# A nanobody against 6-phosphogluconate dehydrogenase (decarboxylating)

Target sequence: MLSLPSHLCTVVNQDGAAVLDVSRNQISTLNSTGGFVWERLQQGQTVEEIIRGLANESNTDLAIVERGVQAFLEQLKSERLLSI

Starting nanobody (both chains numbered sequentially): QVQLVESGGGSVQAGGSLRLSCAASGQTFSLAVMGWFRQAPGKEREGVAALSLFVVRPYYADSVKGRFTVSLDNAKNTVYLQMNSLKPEDTALYYCAATYRYPRNPFDPSNYDYWGQGTQVTVSA

In silico complex, binder last:
């Protein structure tokens, strides 16, 4: 089960998101695709739901969207913005 | 399926500034990292700066840290390299590169799938 750390504060807009990690006093900026995915992770959507929603909204092939979402999740883990 | 076009190269005196642009077109959705590389005559291509795109994070080679800044204009699918305090040693052909992967080493050219044709930067003493 994917979960977002509870110590993160987020501002989301159409251009992306800003995520404050108060435990590390660090700010991370997400691009528009990253912001879309991040917002839906906060809402509790599954990765499968997010991939389908993003593909539909962006009019982009499911395989391409899945590749991007998986790369983003990998980066979130490496940035310590995502926990298992 | 991604085309990269660099612009903004030119000649400048030492201490001067230039701003390079890399416009991406084509299937740019899900690009994960864009990088700047340079190659001087007789030398190997080396990584200069990179920008991860999902979580926007800049990376710099030690030789340019504090002088160069990479940034993103998401609306234009364009990455910029602002080069300040230029030195003759910065003279090179500068390349933009892109990949859909999140590489362990953003300065390794083998991690990049798409390349521009390059733009020349010449810094005179």
């Amino acid at each position: 089960m994917l979960s977002l750390p509870s110590h993160l504060c987020t501002v989301v807009n159409q251009d992306g998101a800003a995520v404050l990690d108060v435990s590390r006093n660090q700010i991370s900026t997400l691009n528009s695709t990253g912001g879309f995915v991040w917002e839906r992770l906060q809402q509790g959507q599954t990765v499968e739901e997010i991939i389908r929603g993003l593909a539909n909204e962006s009019n982009t092939d499911l395989a391409i969207v899945e590749r991007g979402v998986q790369a983003f999740l990998e980066q979130l883990k490496s940035e310590r913005l995502l926990s298992i | 399926q991604v085309q990269l076009v660099e612009s903004g190269g030119g000649s400048v005196q030492a201490g001067g500034s230039l701003r390079l642009s890399c416009a991406a077109s084509g299937q740019t959705f899900s690009l994960a990292v864009m990088g700047w590389f340079r190659q001087a005559p007789g030398k190997e291509r080396e990584g200069v700066a990179a920008l991860s795109l999902f979580v926007v994070r800049p990376y710099y080679a030690d030789s340019v840290k504090g002088r160069f800044t990479v940034s993103l204009d998401n609306a234009k699918n364009t990455v910029y390299l602002q080069m300040n305090s230029l030195k003759p040693e910065d003279t090179a052909l500068y390349y933009c590169a892109a990949t859909y992967r999140y590489p362990r080493n953003p300065f390794d050219p083998s991690n990049y799938d798409y390349w521009g044709q390059g733009t020349q930067v010449t810094v005179s003493a």

All structures and binding outcomes here are computed predictions, not measurements.

## The CDR loops and the target's helices

Round 1. With the starting nanobody as the working design, how does R57Y+Y100H look for binding?

Result: Poor; predicted binding deteriorates. Binder Arg57 hydrogen-bonds to target Ser28 and forms a salt bridge with Glu79, whereas tyrosine only grazes Gln75. Binder position 100 shifts from target Arg67 to Ile64. Losing the charge pair plausibly contributes.

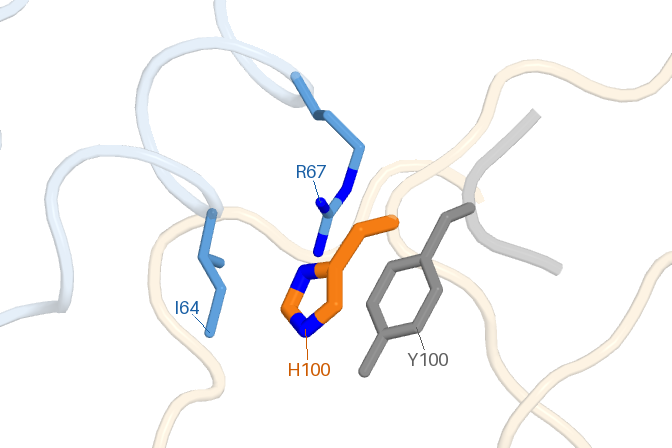
Y100H beside target Ile64 and Arg67, with the old side chain gray, the new one orange and target residues blue. These views use one predicted model apiece and draw its polar contacts as dashes; the text goes by what most predictions agree on, which may be fewer bonds.

Round 2. What is L53N+Y59D likely to do to binding?

Result: Likely diminish it greatly. No reliable pose emerges, so contacts cannot explain the drop. Beforehand, binder Leu53 makes a backbone hydrogen bond to target Asn31, and binder Tyr59 skims target Glu79, which might repel an aspartate.

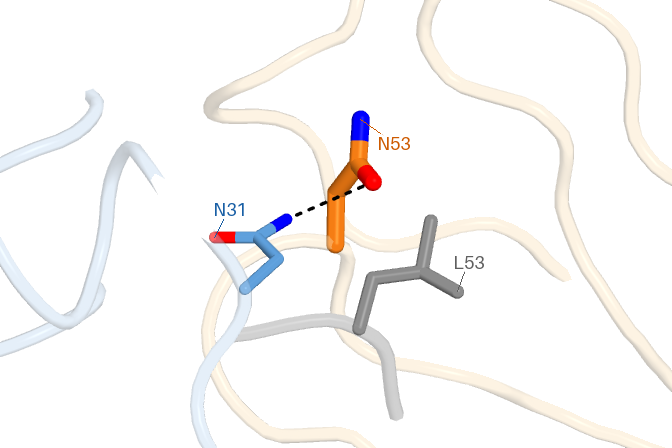
L53N beside target Asn31.

Round 3. How does predicted affinity change with S30A+Y100S?

Result: It holds about steady, and neither substitution is kept. Binder Ala30 rests on target Ile64, which serine only brushed, while binder Ser100 gives up most of tyrosine's contact with target Arg67. The effects may be small or may cancel.

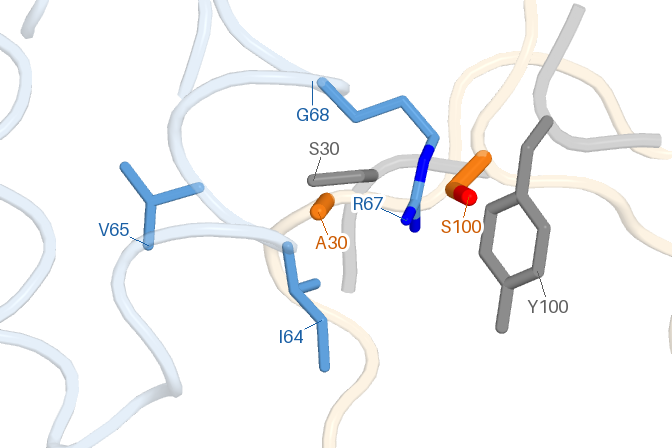
Y100S and S30A near target Ile64, Val65 and Arg67.

Round 4. Does F29N+Y100F+Y102E retain, exceed or fall short of the working design's binding?

Result: It is predicted to fall short. Binder Asn29 gains a backbone hydrogen bond to target Thr33 but leaves Leu54, Thr60 and Val65. Binder Phe100 moves to target Ile64. Binder Glu102 keeps target Gln75 but loses tyrosine's hydrogen bond to Ser78, one possible cost.

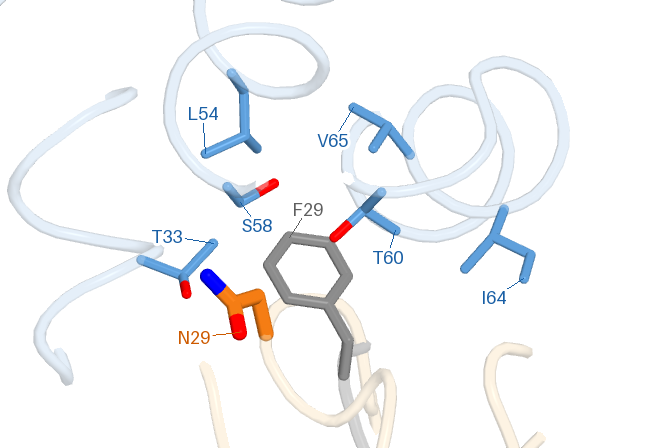
F29N among target Thr33, Leu54, Ser58 and Thr60.

## The Ile64 patch and the target's strand

Round 5. What does S30L+V56I+R57K do to binding?

Result: It enhances predicted binding, and this becomes the working design. Binder Leu30 lies against target Ile64 and Val65, a nonpolar pair that serine hardly reached. Binder Ile56 keeps its backbone pairing with target Thr29 and adds Asn31 contact, while binder Lys57 loses target Ser28 but preserves the Glu79 salt bridge. Extra nonpolar burial probably helps, though no substitution is isolated.

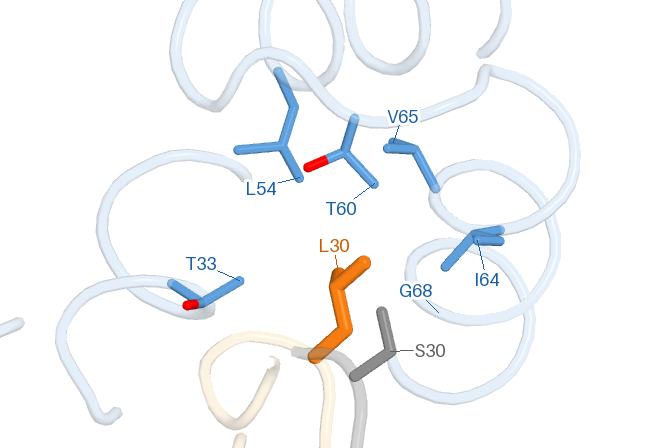
S30L near target Leu54, Ile64 and Val65.

Round 6. How does F54Y+I56Y look for binding?

Result: Unfavorable; modelled binding weakens. Binder Tyr54 keeps phenylalanine's contacts with target Thr33, Gly68, Ala71 and Phe72, adding a hydrogen bond to the Gly68 backbone. Binder Tyr56 loses target Asn31. The new bond may not repay the cost of burying a hydroxyl.

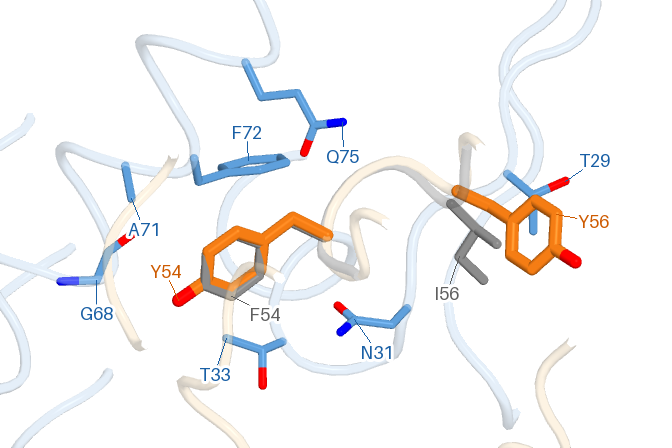
F54Y and I56Y near target Thr29, Asn31, Gly68 and Phe72.

Round 7. What is L30Y+Y100M likely to do to binding?

Result: Likely diminish it. Binder Tyr30 adds target Thr60, Gly68 and a hydrogen bond to Ser58, but neighboring Phe29 loses target Leu54 and Thr60, which suggests crowding. Binder Met100, like the tyrosine it replaces, only skims target Arg67 and Ala71.

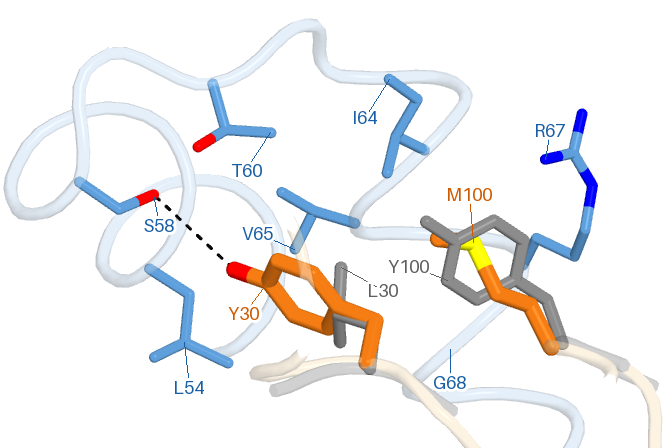
L30Y and Y100M near target Ser58, Thr60, Ile64 and Arg67.

Round 8. How does predicted affinity change with L30F+I56V+K57Y?

Result: It falls. Binder Phe30 spreads onto target Thr33, Leu54 and Thr60, as binder Phe29 loses target Ser58 and Thr60. Binder Val56 gives up target Asn31. As in round 1, binder Tyr57 cannot form the salt bridge with target Glu79, a likely penalty.

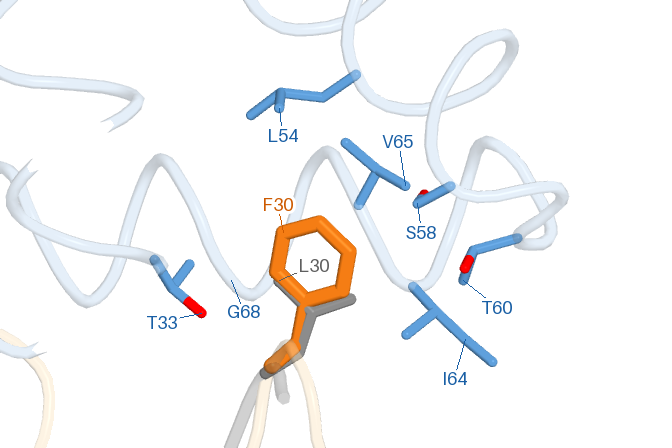
L30F among target Thr33, Leu54, Thr60 and Ile64.

Round 9. Does F54H+I56L+K57R retain, exceed or fall short of the working design's binding?

Result: It is predicted to fall far short, with no dependable pose to inspect. Arginine at binder position 57 paired with target Glu79 in the starting design, so suspicion falls on the more polar ring at 54 or the altered branching at 56.

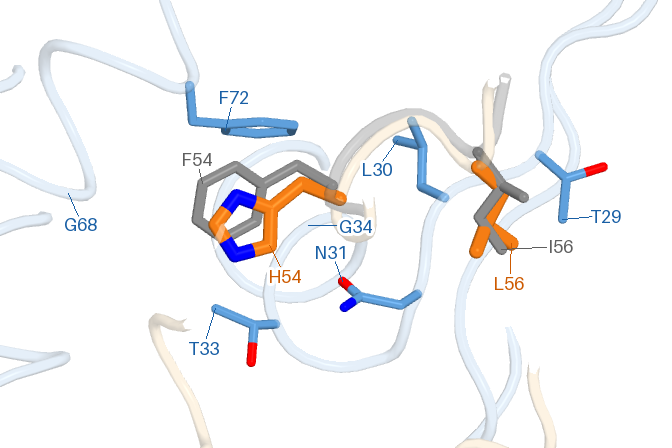
F54H and I56L near target Thr29, Asn31 and Phe72.

Round 10. What does F29R+L30I+L53F do to binding?

Result: It leaves predicted binding about unchanged and is not carried forward. Binder Arg29 trades packing on target Leu54 and Thr60 for a salt bridge with Glu57 and another hydrogen bond to Thr33. Binder Ile30 swaps target Val65 for Leu54, and binder Phe53 keeps the backbone bond to target Asn31. Position 29 apparently need not be aromatic.

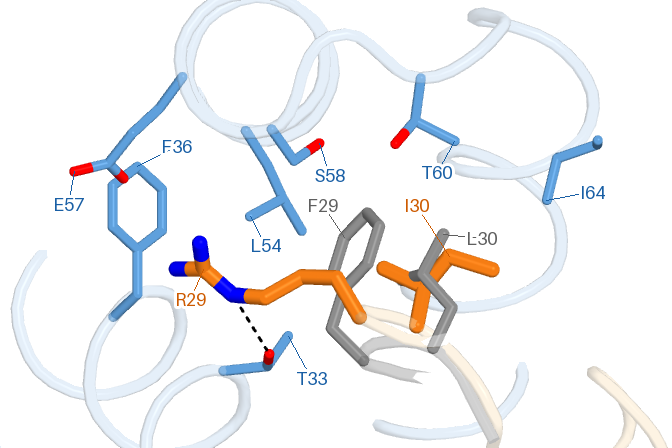
F29R and L30I near target Thr33, Leu54, Glu57 and Ile64.

Round 11. How does L30R+Y59F look for binding?

Result: Very poor; predicted binding deteriorates sharply. Binder Arg30 abandons target Ile64 and Val65 for Gly68, and binder Phe59 loses tyrosine's faint touch on target Glu79. A charge probably suits the nonpolar patch badly.

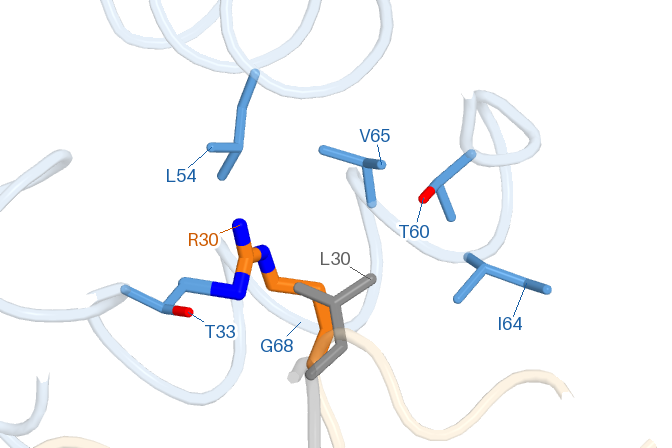
L30R near target Ile64, Val65 and Gly68.

## The surface around target Phe72 and Gln75

Round 12. What is F54Y+V55T likely to do to binding?

Result: Likely diminish it greatly, and no trustworthy pose remains. Binder Val55 normally sits against target Leu30 and Gln75. Threonine has a similar shape but carries a hydroxyl, as does tyrosine, so the pair may make a hydrophobic contact too polar.

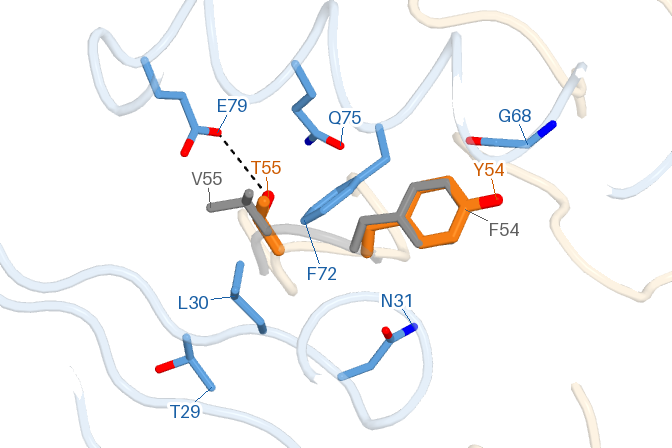
F54Y and V55T near target Leu30, Phe72 and Gln75.

Round 13. How does predicted affinity change with L53I+Y59L+Y100F?

Result: It falls. Binder Ile53 retains the backbone bond to target Asn31, Leu59 loses a marginal contact with target Glu79, and Phe100 settles more firmly on target Arg67. These modest changes do not explain the decline.

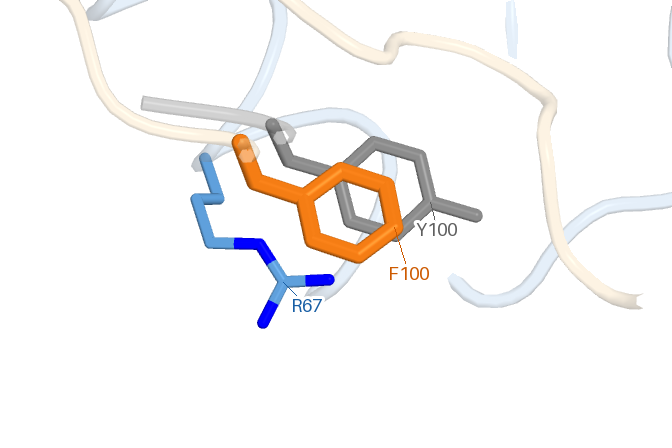
Y100F beside target Arg67.

Round 14. Does F54K+Y102V retain, exceed or fall short of the working design's binding?

Result: It is predicted to fall far short. Binder Lys54 keeps its backbone pairing with target Asn31 but loses Gly68 and Ala71. Binder Val102 holds only target Gln75, giving up Ala71, Glu74 and the Ser78 hydrogen bond. Both rings probably supply coverage that these replacements cannot.

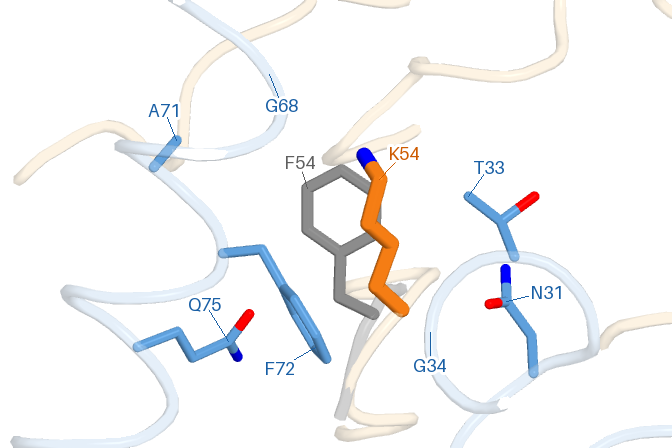
F54K among target Asn31, Gly68, Ala71 and Phe72.

Round 15. What does L30I+V55S+I56M do to binding?

Result: It severely impairs predicted binding, leaving the pose unresolved. Binder Ile30 was tolerated in round 10, which points toward the other two substitutions. Serine at 55 would remove nonpolar bulk beside target Leu30, and methionine at 56 may support the pairing with target Thr29 less well.

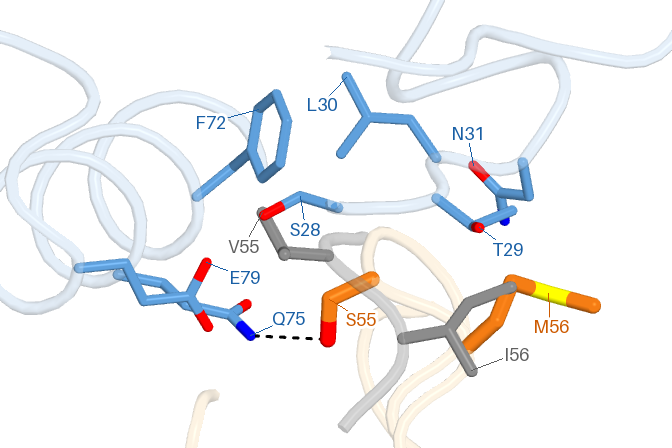
V55S and I56M near target Thr29, Leu30 and Gln75.

Round 16. How does V55I+Y100R look for binding?

Result: Promising; predicted binding improves, making this the working design. Binder Ile55 keeps valine's contacts with target Leu30 and Gln75 and also reaches Phe72, Leu76 and Glu79. Binder Arg100 lies against target Ile64 and Arg67, where tyrosine made only glancing contact. Either fuller fit could account for the gain.

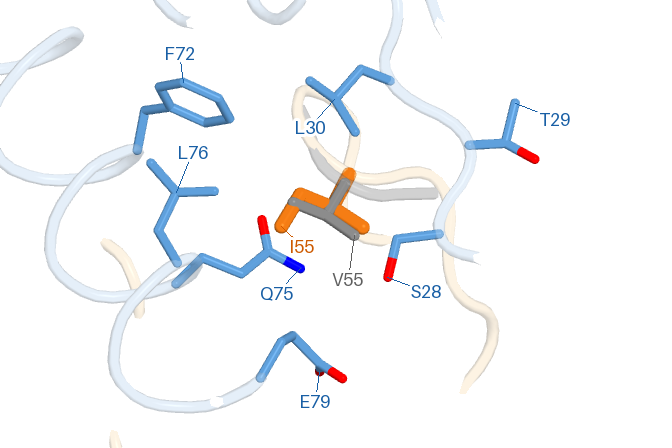
V55I among target Leu30, Phe72, Gln75 and Leu76.

Round 17. What is S52L+F54V+Y59N likely to do to binding?

Result: Likely diminish it greatly. Binder Leu52 replaces a hydrogen bond to target Gln75 with packing, Val54 loses target Thr33 and Gly68, and Asn59 makes no lasting contact. Binder Tyr102 also loses its bond to target Ser78. Valine may be too small to stand in for the ring.

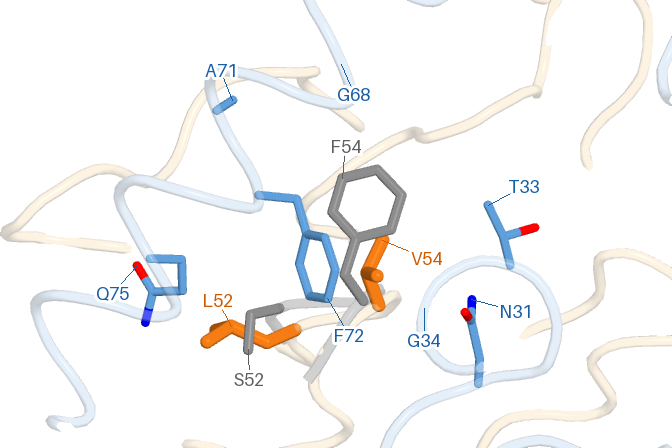
F54V and S52L near target Thr33, Gly68, Phe72 and Gln75.

Round 18. How does predicted affinity change with A32M+F54Y+Y102W?

Result: It falls. Binder Met32 packs against target Ala71 and Phe72, which alanine scarcely approached, but binder Tyr54 loses target Gly68 and Trp102 loses target Ser78. The added bulk seems not to compensate for those losses.

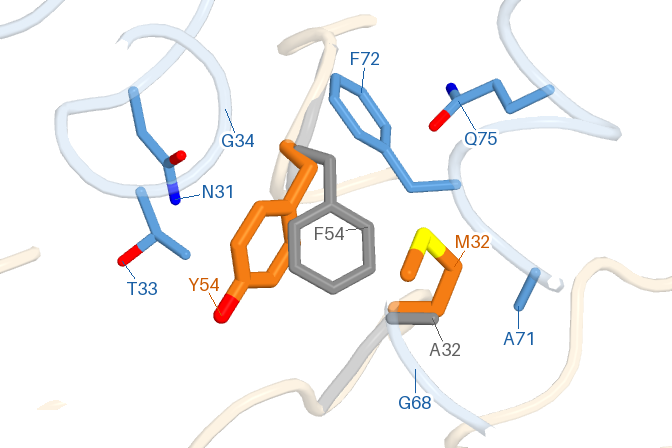
F54Y and A32M near target Gly68, Ala71 and Phe72.

Round 19. Does F29G+S52F retain, exceed or fall short of the working design's binding?

Result: It is predicted to exceed it, and both substitutions are kept. Binder Gly29 gives up packing on target Leu54, Ser58 and Thr60. Binder Phe52 lies against target Gln75 in place of serine's hydrogen bond, and binder Phe54 regains target Ala71. The loops may seat better, but the contacts do not clearly explain the gain.

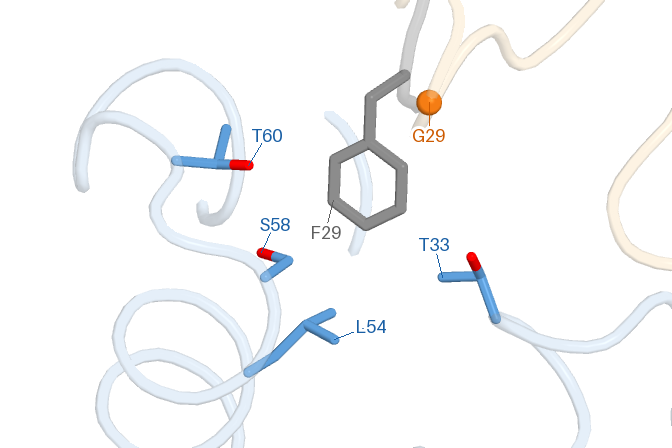
F29G near target Thr33, Leu54, Ser58 and Thr60.

## The whole interface

The round 19 design is the best overall, with a confidently modelled interface and far better predicted binding than the start. It carries F29G+S30L+S52F+V55I+V56I+R57K+Y100R.

Final sequence: QVQLVESGGGSVQAGGSLRLSCAASGQTGLLAVMGWFRQAPGKEREGVAALFLFIIKPYYADSVKGRFTVSLDNAKNTVYLQMNSLKPEDTALYYCAATRRYPRNPFDPSNYDYWGQGTQVTVSA

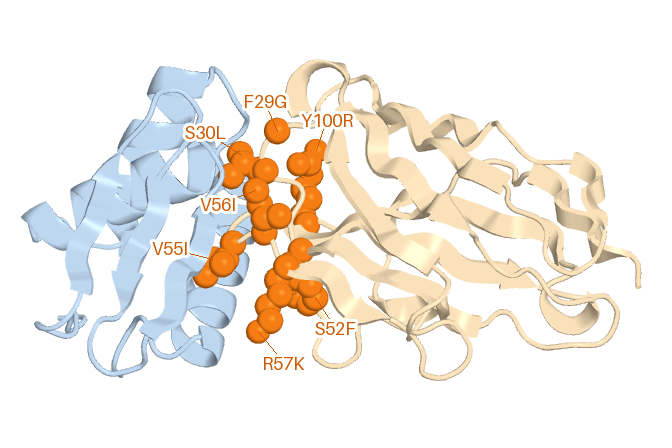
The final complex, with the target pale blue, the binder pale orange and side chains that differ from the start as orange spheres.

The predictions favor an interface centered on CDR2, where binder residues 53, 54 and 56 make backbone hydrogen bonds to target Asn31 and Thr29. Binder position 54 prefers phenylalanine against target Gly68, Ala71 and Phe72, and position 55 prefers isoleucine among target Leu30, Phe72 and Leu76. Isoleucine suits binder position 56, and 57 calls for a positive charge facing target Glu79.

Around that core, they favor binder Leu30 on target Ile64 and Val65, and binder Tyr102 bonded to target Ser78. Binder Phe52 on target Gln75 and Arg100 along target Ile64 and Arg67 also fit, while position 29 needs no side chain in the final design.

They disfavor polar or smaller residues at binder positions 54 and 55, arginine or aromatic rings at 30, an uncharged 57, and replacing Tyr59 or Tyr102. Since substitutions always came in groups, each of these preferences is an inference.